# A greasy groove ringed by positive charge: binding a Paenibacillus DUF1048 domain

The target is a DUF1048 domain-containing protein from Paenibacillus, and the sequence used may be one domain of it. The site poses a mixed chemical problem. Its helices show apolar and aromatic side chains, which call for a greasy partner, but lysines and arginines stand among them, and a nearby loop offers backbone groups that call for hydrogen bonds. A binder has to satisfy all three at once. The structures here are models, and every effect on binding is a computed judgement from how a structure prediction model scored the interface, not a measurement.

Target sequence: MSINDIIVGKKKWRAHVSRVKALPQDYQIVYKEIQKYLFKVGTVELTDWTGLLSGIIDLFEEGAVLGKGVFEVTGSDVAAFCDDLIKDSNT

Starting binder, an 89-residue minibinder: HISEKIAKKLYKLTVAFFEAEAEEFEDEEEEDAELDFLAKIFQQKLKGNRKMILEAAEIILKLMKENGVSKKIIKKTKKFIKKLKKLLN

Backbone model:
Amino acid sequence: MSINDIIVGKKKWRAHVSRVKALPQDYQIVYKEIQKYLFKVGTVELTDWTGLLSGIIDLFEEGAVLGKGVFEVTGSDVAAFCDDLIKDSNT
Amino acid sequence: HISEKIAKKLYKLTVAFFEAEAEEFEDEEEEDAELDFLAKIFQQKLKGNRKMILEAAEIILKLMKENGVSKKIIKKTKKFIKKLKKLLN
Repeated sequence: MSINDIIVGKKKWRAHVSRVKALPQDYQIVYKEIQKYLFKVGTVELTDWTGLLSGIIDLFEEGAVLGKGVFEVTGSDVAAFCDDLIKDSNT
Repeated sequence: HISEKIAKKLYKLTVAFFEAEAEEFEDEEEEDAELDFLAKIFQQKLKGNRKMILEAAEIILKLMKENGVSKKIIKKTKKFIKKLKKLLN
């Protein structure tokens, strides 16, 4: 991994943080729990892990625009939501 | 046990990671997010082996102290080790 790859990756990751900070508080809380969960049970591949989180941010932004609560997007079982996303990414 | 070759590569990567600041002034959430990114890099490099990830981070901190790495980077590495323990617990 080059120094340029590190700088580009840091900027991309900061962009994810900025998008999450703009969400309603309930979405931010759930996102942090999803991030911890996916780190433990998700793929070890950096691009796949980053892709899952980016897709979740997309879903959360859409739900927030529609005035949905975070559990209307994820369902009440957030771990099951994550497991389904992992399963779908493997197909 | 992690190999010396891999530990040395991760040491150099970690020093480069903390020296390669895109912006000097970050809030704590951005700093924490960069540590998440570094943690994922370690997880990928060590194929998800939790023991090797934690061992590598401790060896890297020891190498930093031995090679006279700046106190600022050592402090960031200590924060990174605490983060890894939480993420892998």

On the target, I3, I6, I7, W13, V17, F39, L46 and W49 supply most of the apolar surface. K10, R14, K21 and K32 supply positive charge, and T43, V44 and E45 form the loop. The starting binder covered this site mainly with its helix 2, helped by helix 1, the loop between them and the end of helix 4. It was the first template, and each mutant below is compared with the template of its moment.

## Helix 2 over the target's K10 and W13

The first mutation was E34Q, in the binder's helix 2. E34 packed on target K10 and formed salt bridges with K10 and R14. The mutant was predicted to be neutral, and the template stayed as it was. Q34 still packed on K10 and hydrogen-bonded to its backbone through the side chain, while binder E30 now packed on R14. Glutamine is uncharged, so the salt bridges were gone; the new polar contacts may have offset them.

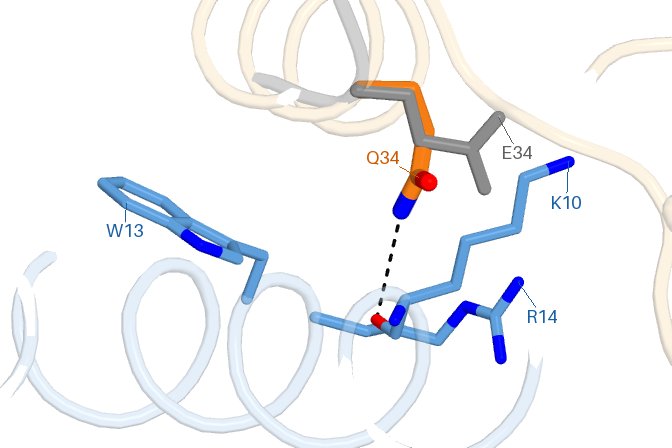
E34Q close-up with target residues K10, W13 and R14 in blue, the old side chain in gray and the new one in orange. Throughout, dashed lines are the polar contacts of just the one model drawn; the text follows the consensus of the predictions, so the two can differ.

One helical turn further on, F37T replaced an aromatic residue that packed on target G9, K10, W13 and L46. This mutation was predicted to weaken binding, so the template kept F37. T37 reached only W13, by packing and a hydrogen bond. Binder E34 also lost its salt bridge with R14, and N89 lost a backbone hydrogen bond to target K40. Threonine is much smaller than phenylalanine and probably left much of this apolar patch uncovered.

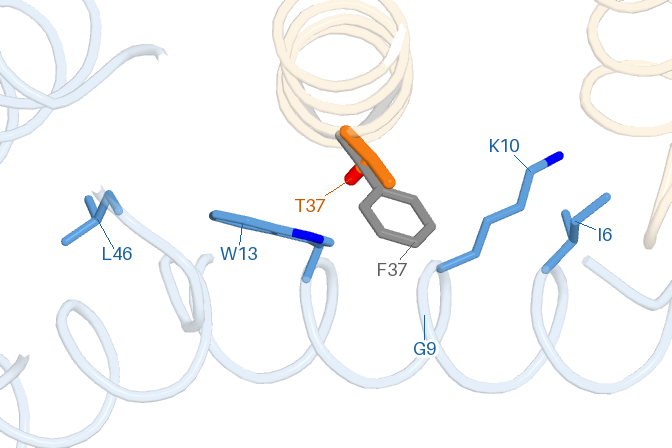
F37T close-up with target residues I6, G9, K10, W13 and L46.

## Helix 4 beside the target's F39

K86L was a mutation in helix 4, at a position where the lysine had no steady contact with the target. The predicted effect was neutral, and the template did not change. L86 came only marginally near target K36. A side chain that meets so little of the target, whether charged or greasy, would be expected to matter little.

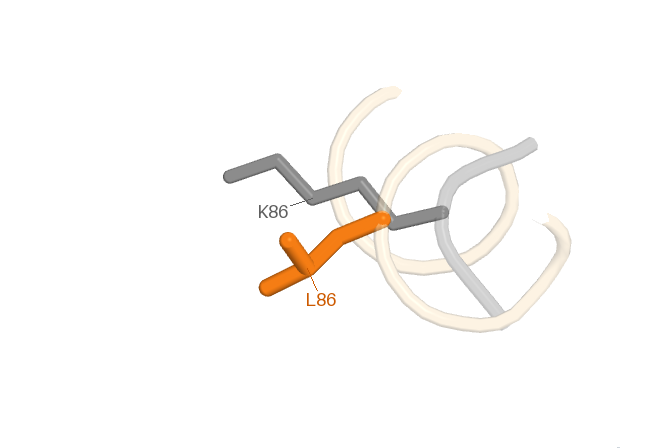
K86L close-up; no target residue is close enough to be drawn.

The neighbouring residue, L87, did touch the target, packing on F39. The mutation L87D put an acid there. It was predicted to be strongly deleterious, and L87 was retained. The model did not place the mutant reliably enough for its contacts to be read, so the cause can only be inferred: a charged side chain is a poor partner for the aromatic F39.

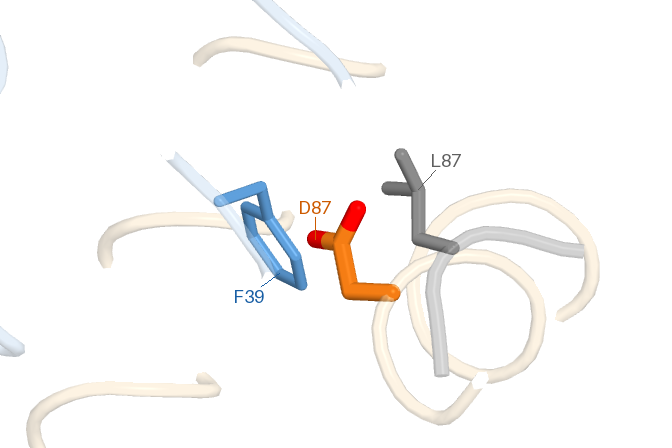
L87D close-up, with the mutant laid onto the earlier design's pose and target residue F39 drawn.

## Helix 2 along the target's loop, and the turn before it

Q43 lies in helix 2, where it packed on target F39 and V44 and its side chain hydrogen-bonded to the backbone of F39. Q43P was predicted to weaken binding, and the template stood. P43 had no steady contact with the target, and the whole binder shifted. In the new pose L13 packed on target I6, A16 on I3 and F25 on V17, but E29 lost its packing on K21, and E34 lost both its packing on K10 and its salt bridge there. Proline disfavors the middle of a helix and cannot replace glutamine's polar side chain, which probably explains the loss.

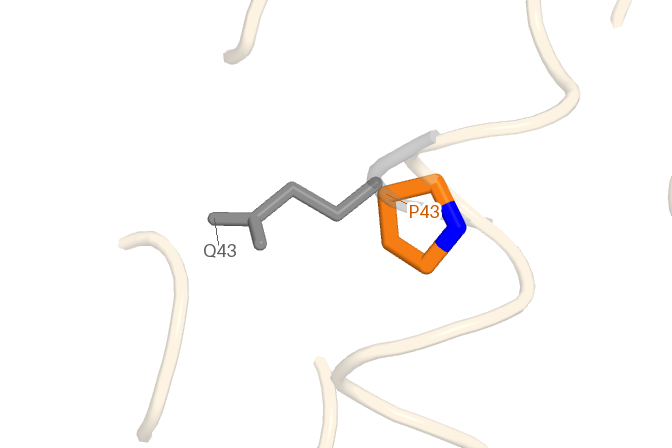
Q43P close-up, with the old binder laid onto the new pose; no target residue is close enough to be drawn.

A22Q changed the loop between helices 1 and 2, where the alanine made no steady contact with the target. The mutant was predicted to bind about as well as the template, which was left unchanged. Q22 made no steady contact either; the one gain was distant, with binder R50 packing on target K40. The longer polar side chain seems simply to have found no partner.

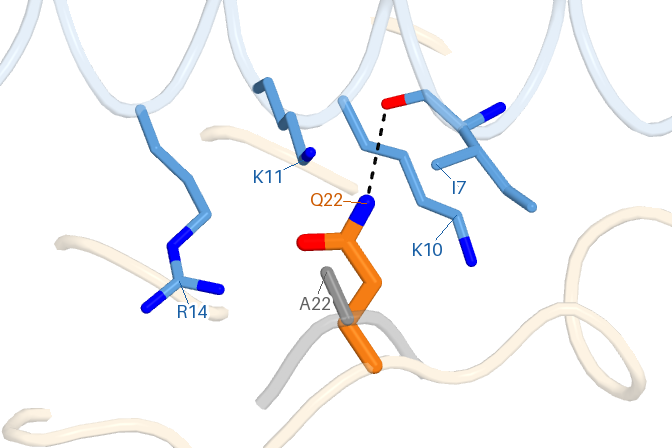
A22Q close-up with target residues I7, K10, K11 and R14.

I41V trimmed an apolar residue of helix 2 that packed on target M1. It was predicted to strengthen binding, and the mutant became the new template. V41 packed on both M1 and I6. Elsewhere L13 gained packing on I6, A16 gained packing on I3, and E30 gained a salt bridge with K21, while L88 lost its packing on F39 and N89 its backbone hydrogen bond to K40. Valine is smaller but still apolar, so it suits this greasy spot; how much of the benefit came from the distant changes is unclear.

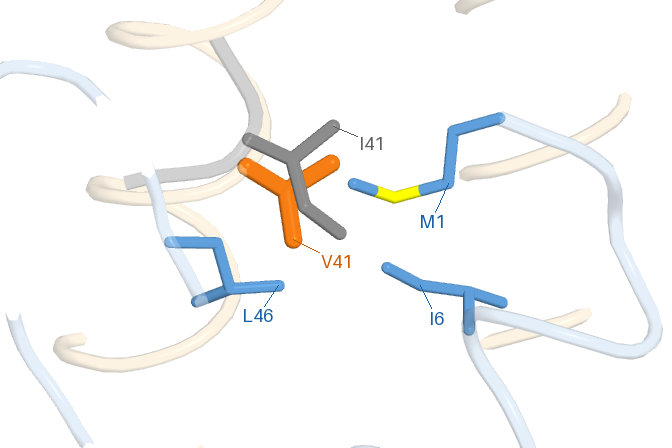
I41V close-up with target residues M1, I6 and L46.

The next mutant joined two mutations in helix 2, D32E + Q43F. D32 had no steady contact with the target, whereas Q43 held F39 and V44 as described above. Together they were predicted to be deleterious, and the template with V41 was kept. E32 still touched nothing steadily. F43 packed on F39 but lost V44 and the hydrogen bond to the F39 backbone. Binder K40 exchanged its hydrogen bond to the T43 backbone for one to the F39 backbone and lost its packing on V44, while L13 gained packing on M1 and F25 on R14. Phenylalanine cannot make glutamine's side-chain hydrogen bond, which may account for the result, though the two mutations were not separated.

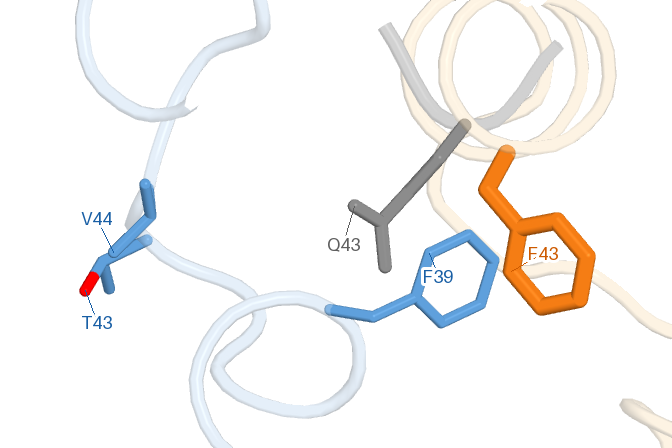
Q43F close-up, from the D32E + Q43F mutant, with target residues F39, T43 and V44.

A39L enlarged a small helix 2 residue that packed on target F39. The predicted effect was strongly negative, and A39 remained in the template. L39 still packed on F39, but binder K40 lost its hydrogen bond to the T43 backbone and its packing on V44, and Q43 also lost V44. The likely reason is size: the bulkier side chain may have crowded F39 and pushed its neighbours off the loop.

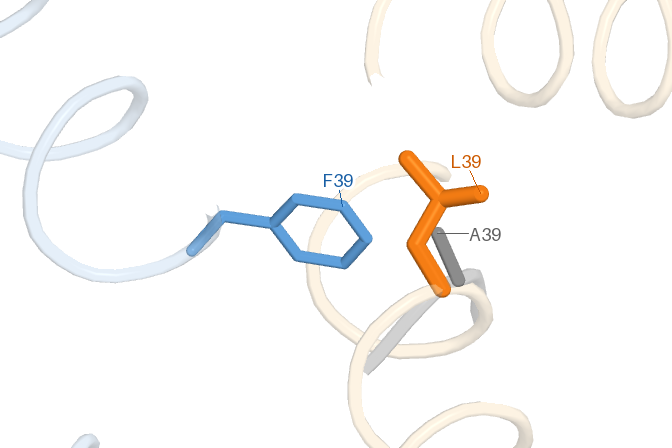
A39L close-up with target residue F39.

## Helix 1 and the middle of the apolar patch

F17H + E30P paired a helix 1 mutation with one in helix 2. F17 packed on target I6 and K10 and made a backbone hydrogen bond to K10; E30 formed a salt bridge with K21. The pair was predicted to weaken binding greatly, and the template was not replaced. H17 kept the backbone hydrogen bond and the packing on K10 but lost I6, and P30 had no steady contact. D27 lost its salt bridge with K21 and E34 its packing on K10, despite a new salt bridge from E24 to R14 and new packing of F25 on R14. Losing apolar contact and negative charge together fits the outcome, but the share of each mutation is unknown.

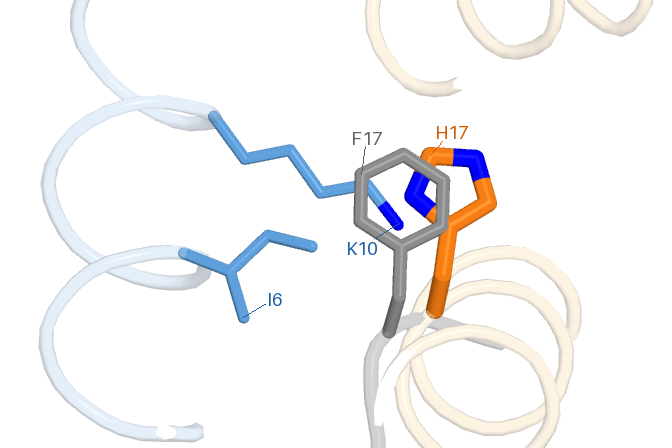
F17H close-up, from the F17H + E30P mutant, with target residues I6 and K10.

F37N returned to the phenylalanine that covered target G9, K10, W13 and L46. The mutant was predicted to be far weaker than the template, and F37 stayed. No reliable placement came out of the model, so there are no new contacts to describe. As with threonine at this position, a small polar side chain probably cannot replace an aromatic one against this apolar surface.

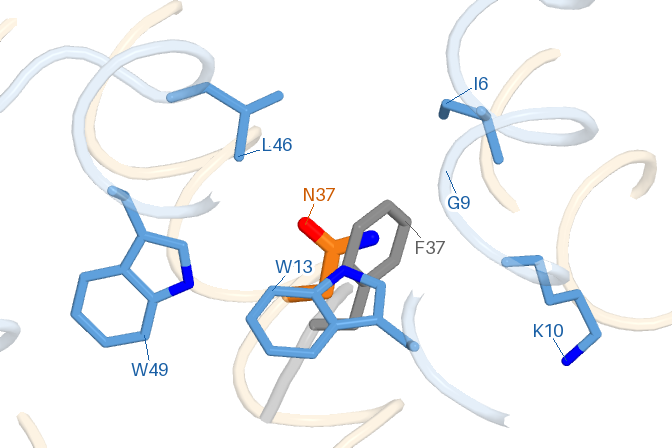
F37N close-up with target residues I6, G9, K10, W13, L46 and W49.

## Helix 2 where it meets the target's M1 and E45

Q44T exchanged one polar residue of helix 2 for a smaller one. Q44 packed on target E45 and its side chain hydrogen-bonded to the backbone of L46. The mutation was predicted to be beneficial and was carried forward in a new template. T44 kept its packing on E45 and its side chain now hydrogen-bonded to the backbone of both V44 and L46, though A16 lost its packing on I3. A compact side chain that can still hydrogen-bond seems to fit this stretch of loop.

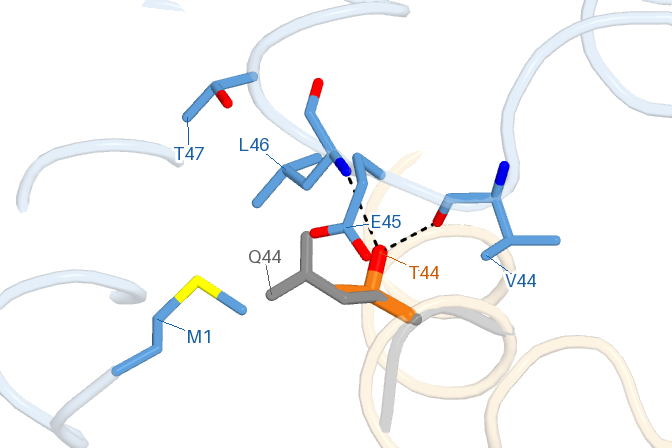
Q44T close-up with target residues M1, V44, E45, L46 and T47.

T44Y + K45I altered that threonine and the residue after it. T44 made the contacts just described, and the side chain of K45 hydrogen-bonded to the backbone of target M1. The double mutant was predicted to weaken binding, so T44 and K45 both stayed. Y44 packed on M1 instead of the loop and I45 had no steady contact, while A16 regained I3 and V41 packed on M1. Lost polar contacts at both positions are a plausible reason, but neither mutation can be blamed alone.

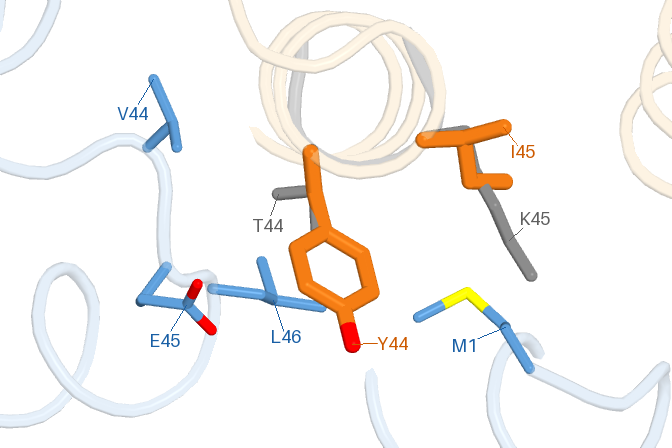
T44Y + K45I close-up with target residues M1, V44, E45 and L46.

## The charged rim: K10, R14 and K21

E30Q removed the charge from the helix 2 residue that formed a salt bridge with target K21. The mutation was predicted to be neutral, and the template was unchanged. Q30 packed on R14 and V17 instead. K9 gained a side-chain hydrogen bond to the M1 backbone, L13 packed on M1 and A16 on I3, but A20 lost I7, and E34 lost its packing on K10 and its salt bridge there. Gains and losses may roughly have cancelled.

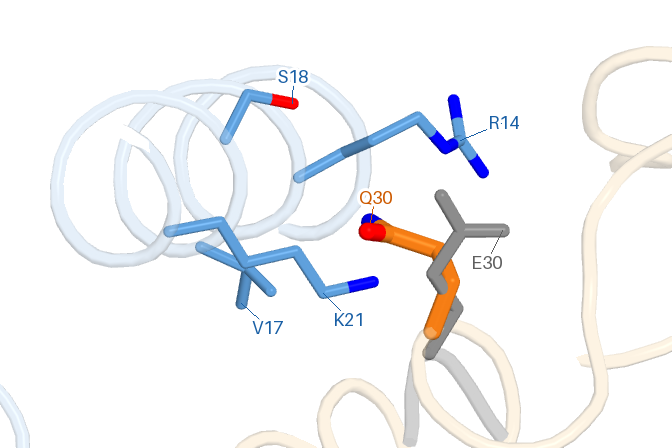
E30Q close-up with target residues R14, V17, S18 and K21.

E21F + E34G removed two acids, one in the loop and one in helix 2. E21 packed on target K11 and formed a salt bridge with R14; E34 packed on K10 and R14 and formed salt bridges with both. A large loss of binding was predicted, and the template kept both glutamates. F21 packed on I7 and K10, while G34 had no steady contact. F37 lost its packing on K10 and K45 its hydrogen bond to the M1 backbone, with only new packing of V41 on M1 in return. Removing two negative charges from a positive rim is the likely reason, though their shares were not isolated.

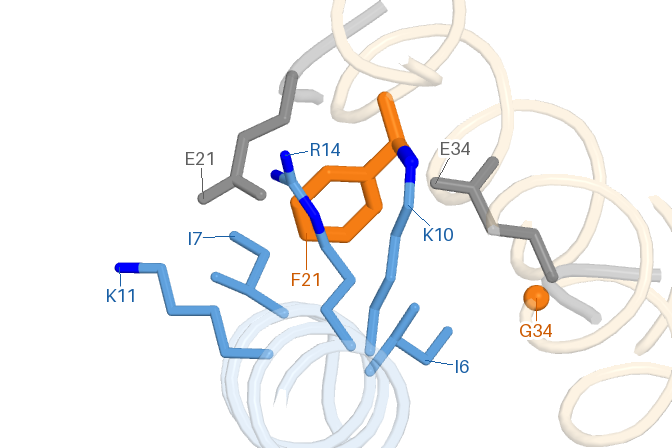
E21F + E34G close-up with target residues I6, I7, K10, K11 and R14.

V41Q made the valine in helix 2 polar, at a point where it packed on target I6. It was predicted to be strongly deleterious, and V41 was preserved. Q41 packed on M1 and L46 rather than I6. L13 exchanged I3 for M1, A20 lost I7 and D36 lost its hydrogen bond to Q35, while K40 gained one to the V44 backbone. A polar side chain among apolar neighbours is a reasonable explanation.

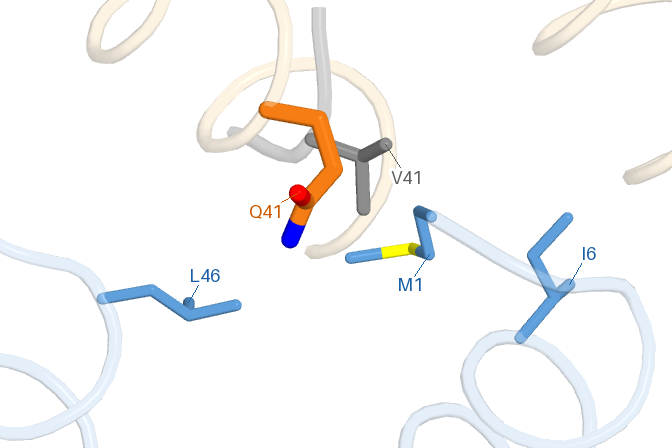
V41Q close-up with target residues M1, I6 and L46.

E4K + A20D combined a helix 1 mutation with one in the loop. E4 had no steady contact with the target, and A20 packed on I7. The pair was predicted to improve binding and became the template. K4 still made no steady contact. D20 kept its packing on I7, formed salt bridges with K10 and R14, and made backbone hydrogen bonds to both. An acid beside two positive residues is a natural match, which points to A20D, but no mutant tested it without E4K.

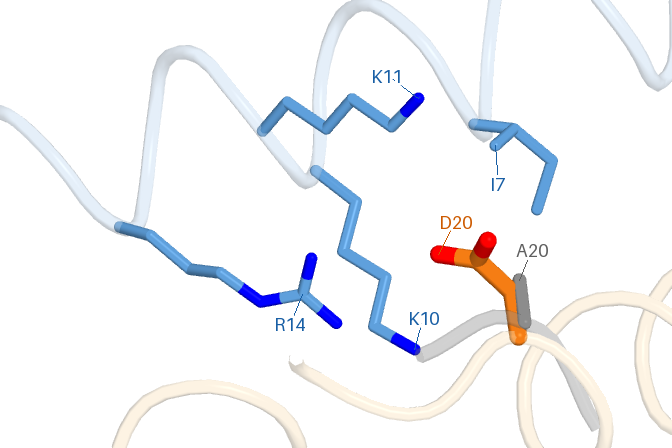
A20D close-up, from the E4K + A20D mutant, with target residues I7, K10, K11 and R14.

A22P changed the loop again, two residues after the new aspartate, where A22 made only slight contact with target R14. The predicted effect was negative, and the template held. P22 packed on R14 and A16 on I3, but D20 lost its salt bridge with R14, and K45 lost its hydrogen bond to the M1 backbone. Proline's rigidity may have disturbed the loop that positions D20.

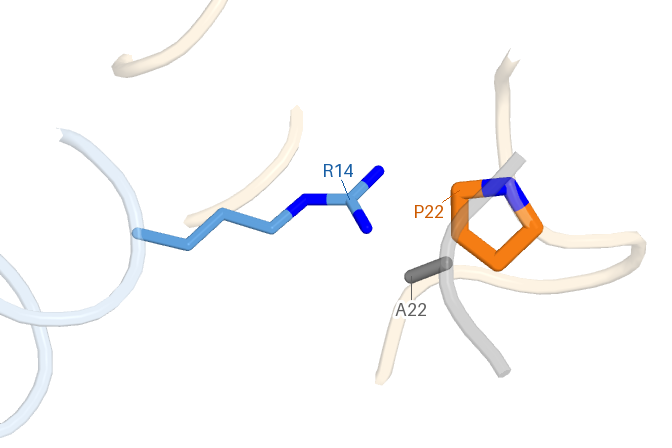
A22P close-up with target residue R14.

## The best design

The best design was therefore the template carrying I41V + Q44T + E4K + A20D, which was predicted to bind far better than the starting binder.

Final binder: HISKKIAKKLYKLTVAFFEDEAEEFEDEEEEDAELDFLAKVFQTKLKGNRKMILEAAEIILKLMKENGVSKKIIKKTKKFIKKLKKLLN

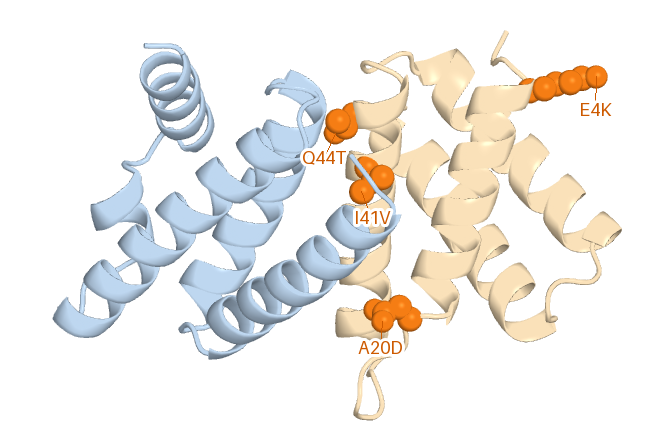
The whole final complex, with the target in pale blue, the binder in pale orange and the side chains that differ from the start as orange spheres.

## What this target wants from a binder

The predictions favor an apolar core. Position 37 wants a large aromatic side chain over target G9, K10, W13 and L46; both small polar replacements were predicted to be worse. Position 41 wants a modest apolar residue near M1 and I6, with valine favored over isoleucine and glutamine strongly disfavored. Position 39 should stay small against F39, and position 87 should stay apolar there. F17 is worth keeping for I6 and K10, although its only replacement was tested alongside E30P.

Around that core, the predictions favor acids facing K10, R14 and K21. D20 is the most promising, with the reservation that it arrived with E4K. Single charges can be dispensable: glutamine was neutral at both 34 and 30. Losing E21 and E34 together was predicted to be costly, so the acidic character of the rim as a whole deserves protection.

Against the target's loop, compact polar side chains are favored. Position 44 suits threonine, and position 43 suits glutamine, which both packs and hydrogen-bonds; its replacements by proline and, alongside D32E, by phenylalanine were predicted to be worse. K45 is best left able to reach the M1 backbone, though its own contribution was never isolated. Proline is best avoided at 43 and 22, and effort is better spent away from position 86, where a change of chemistry made no predicted difference.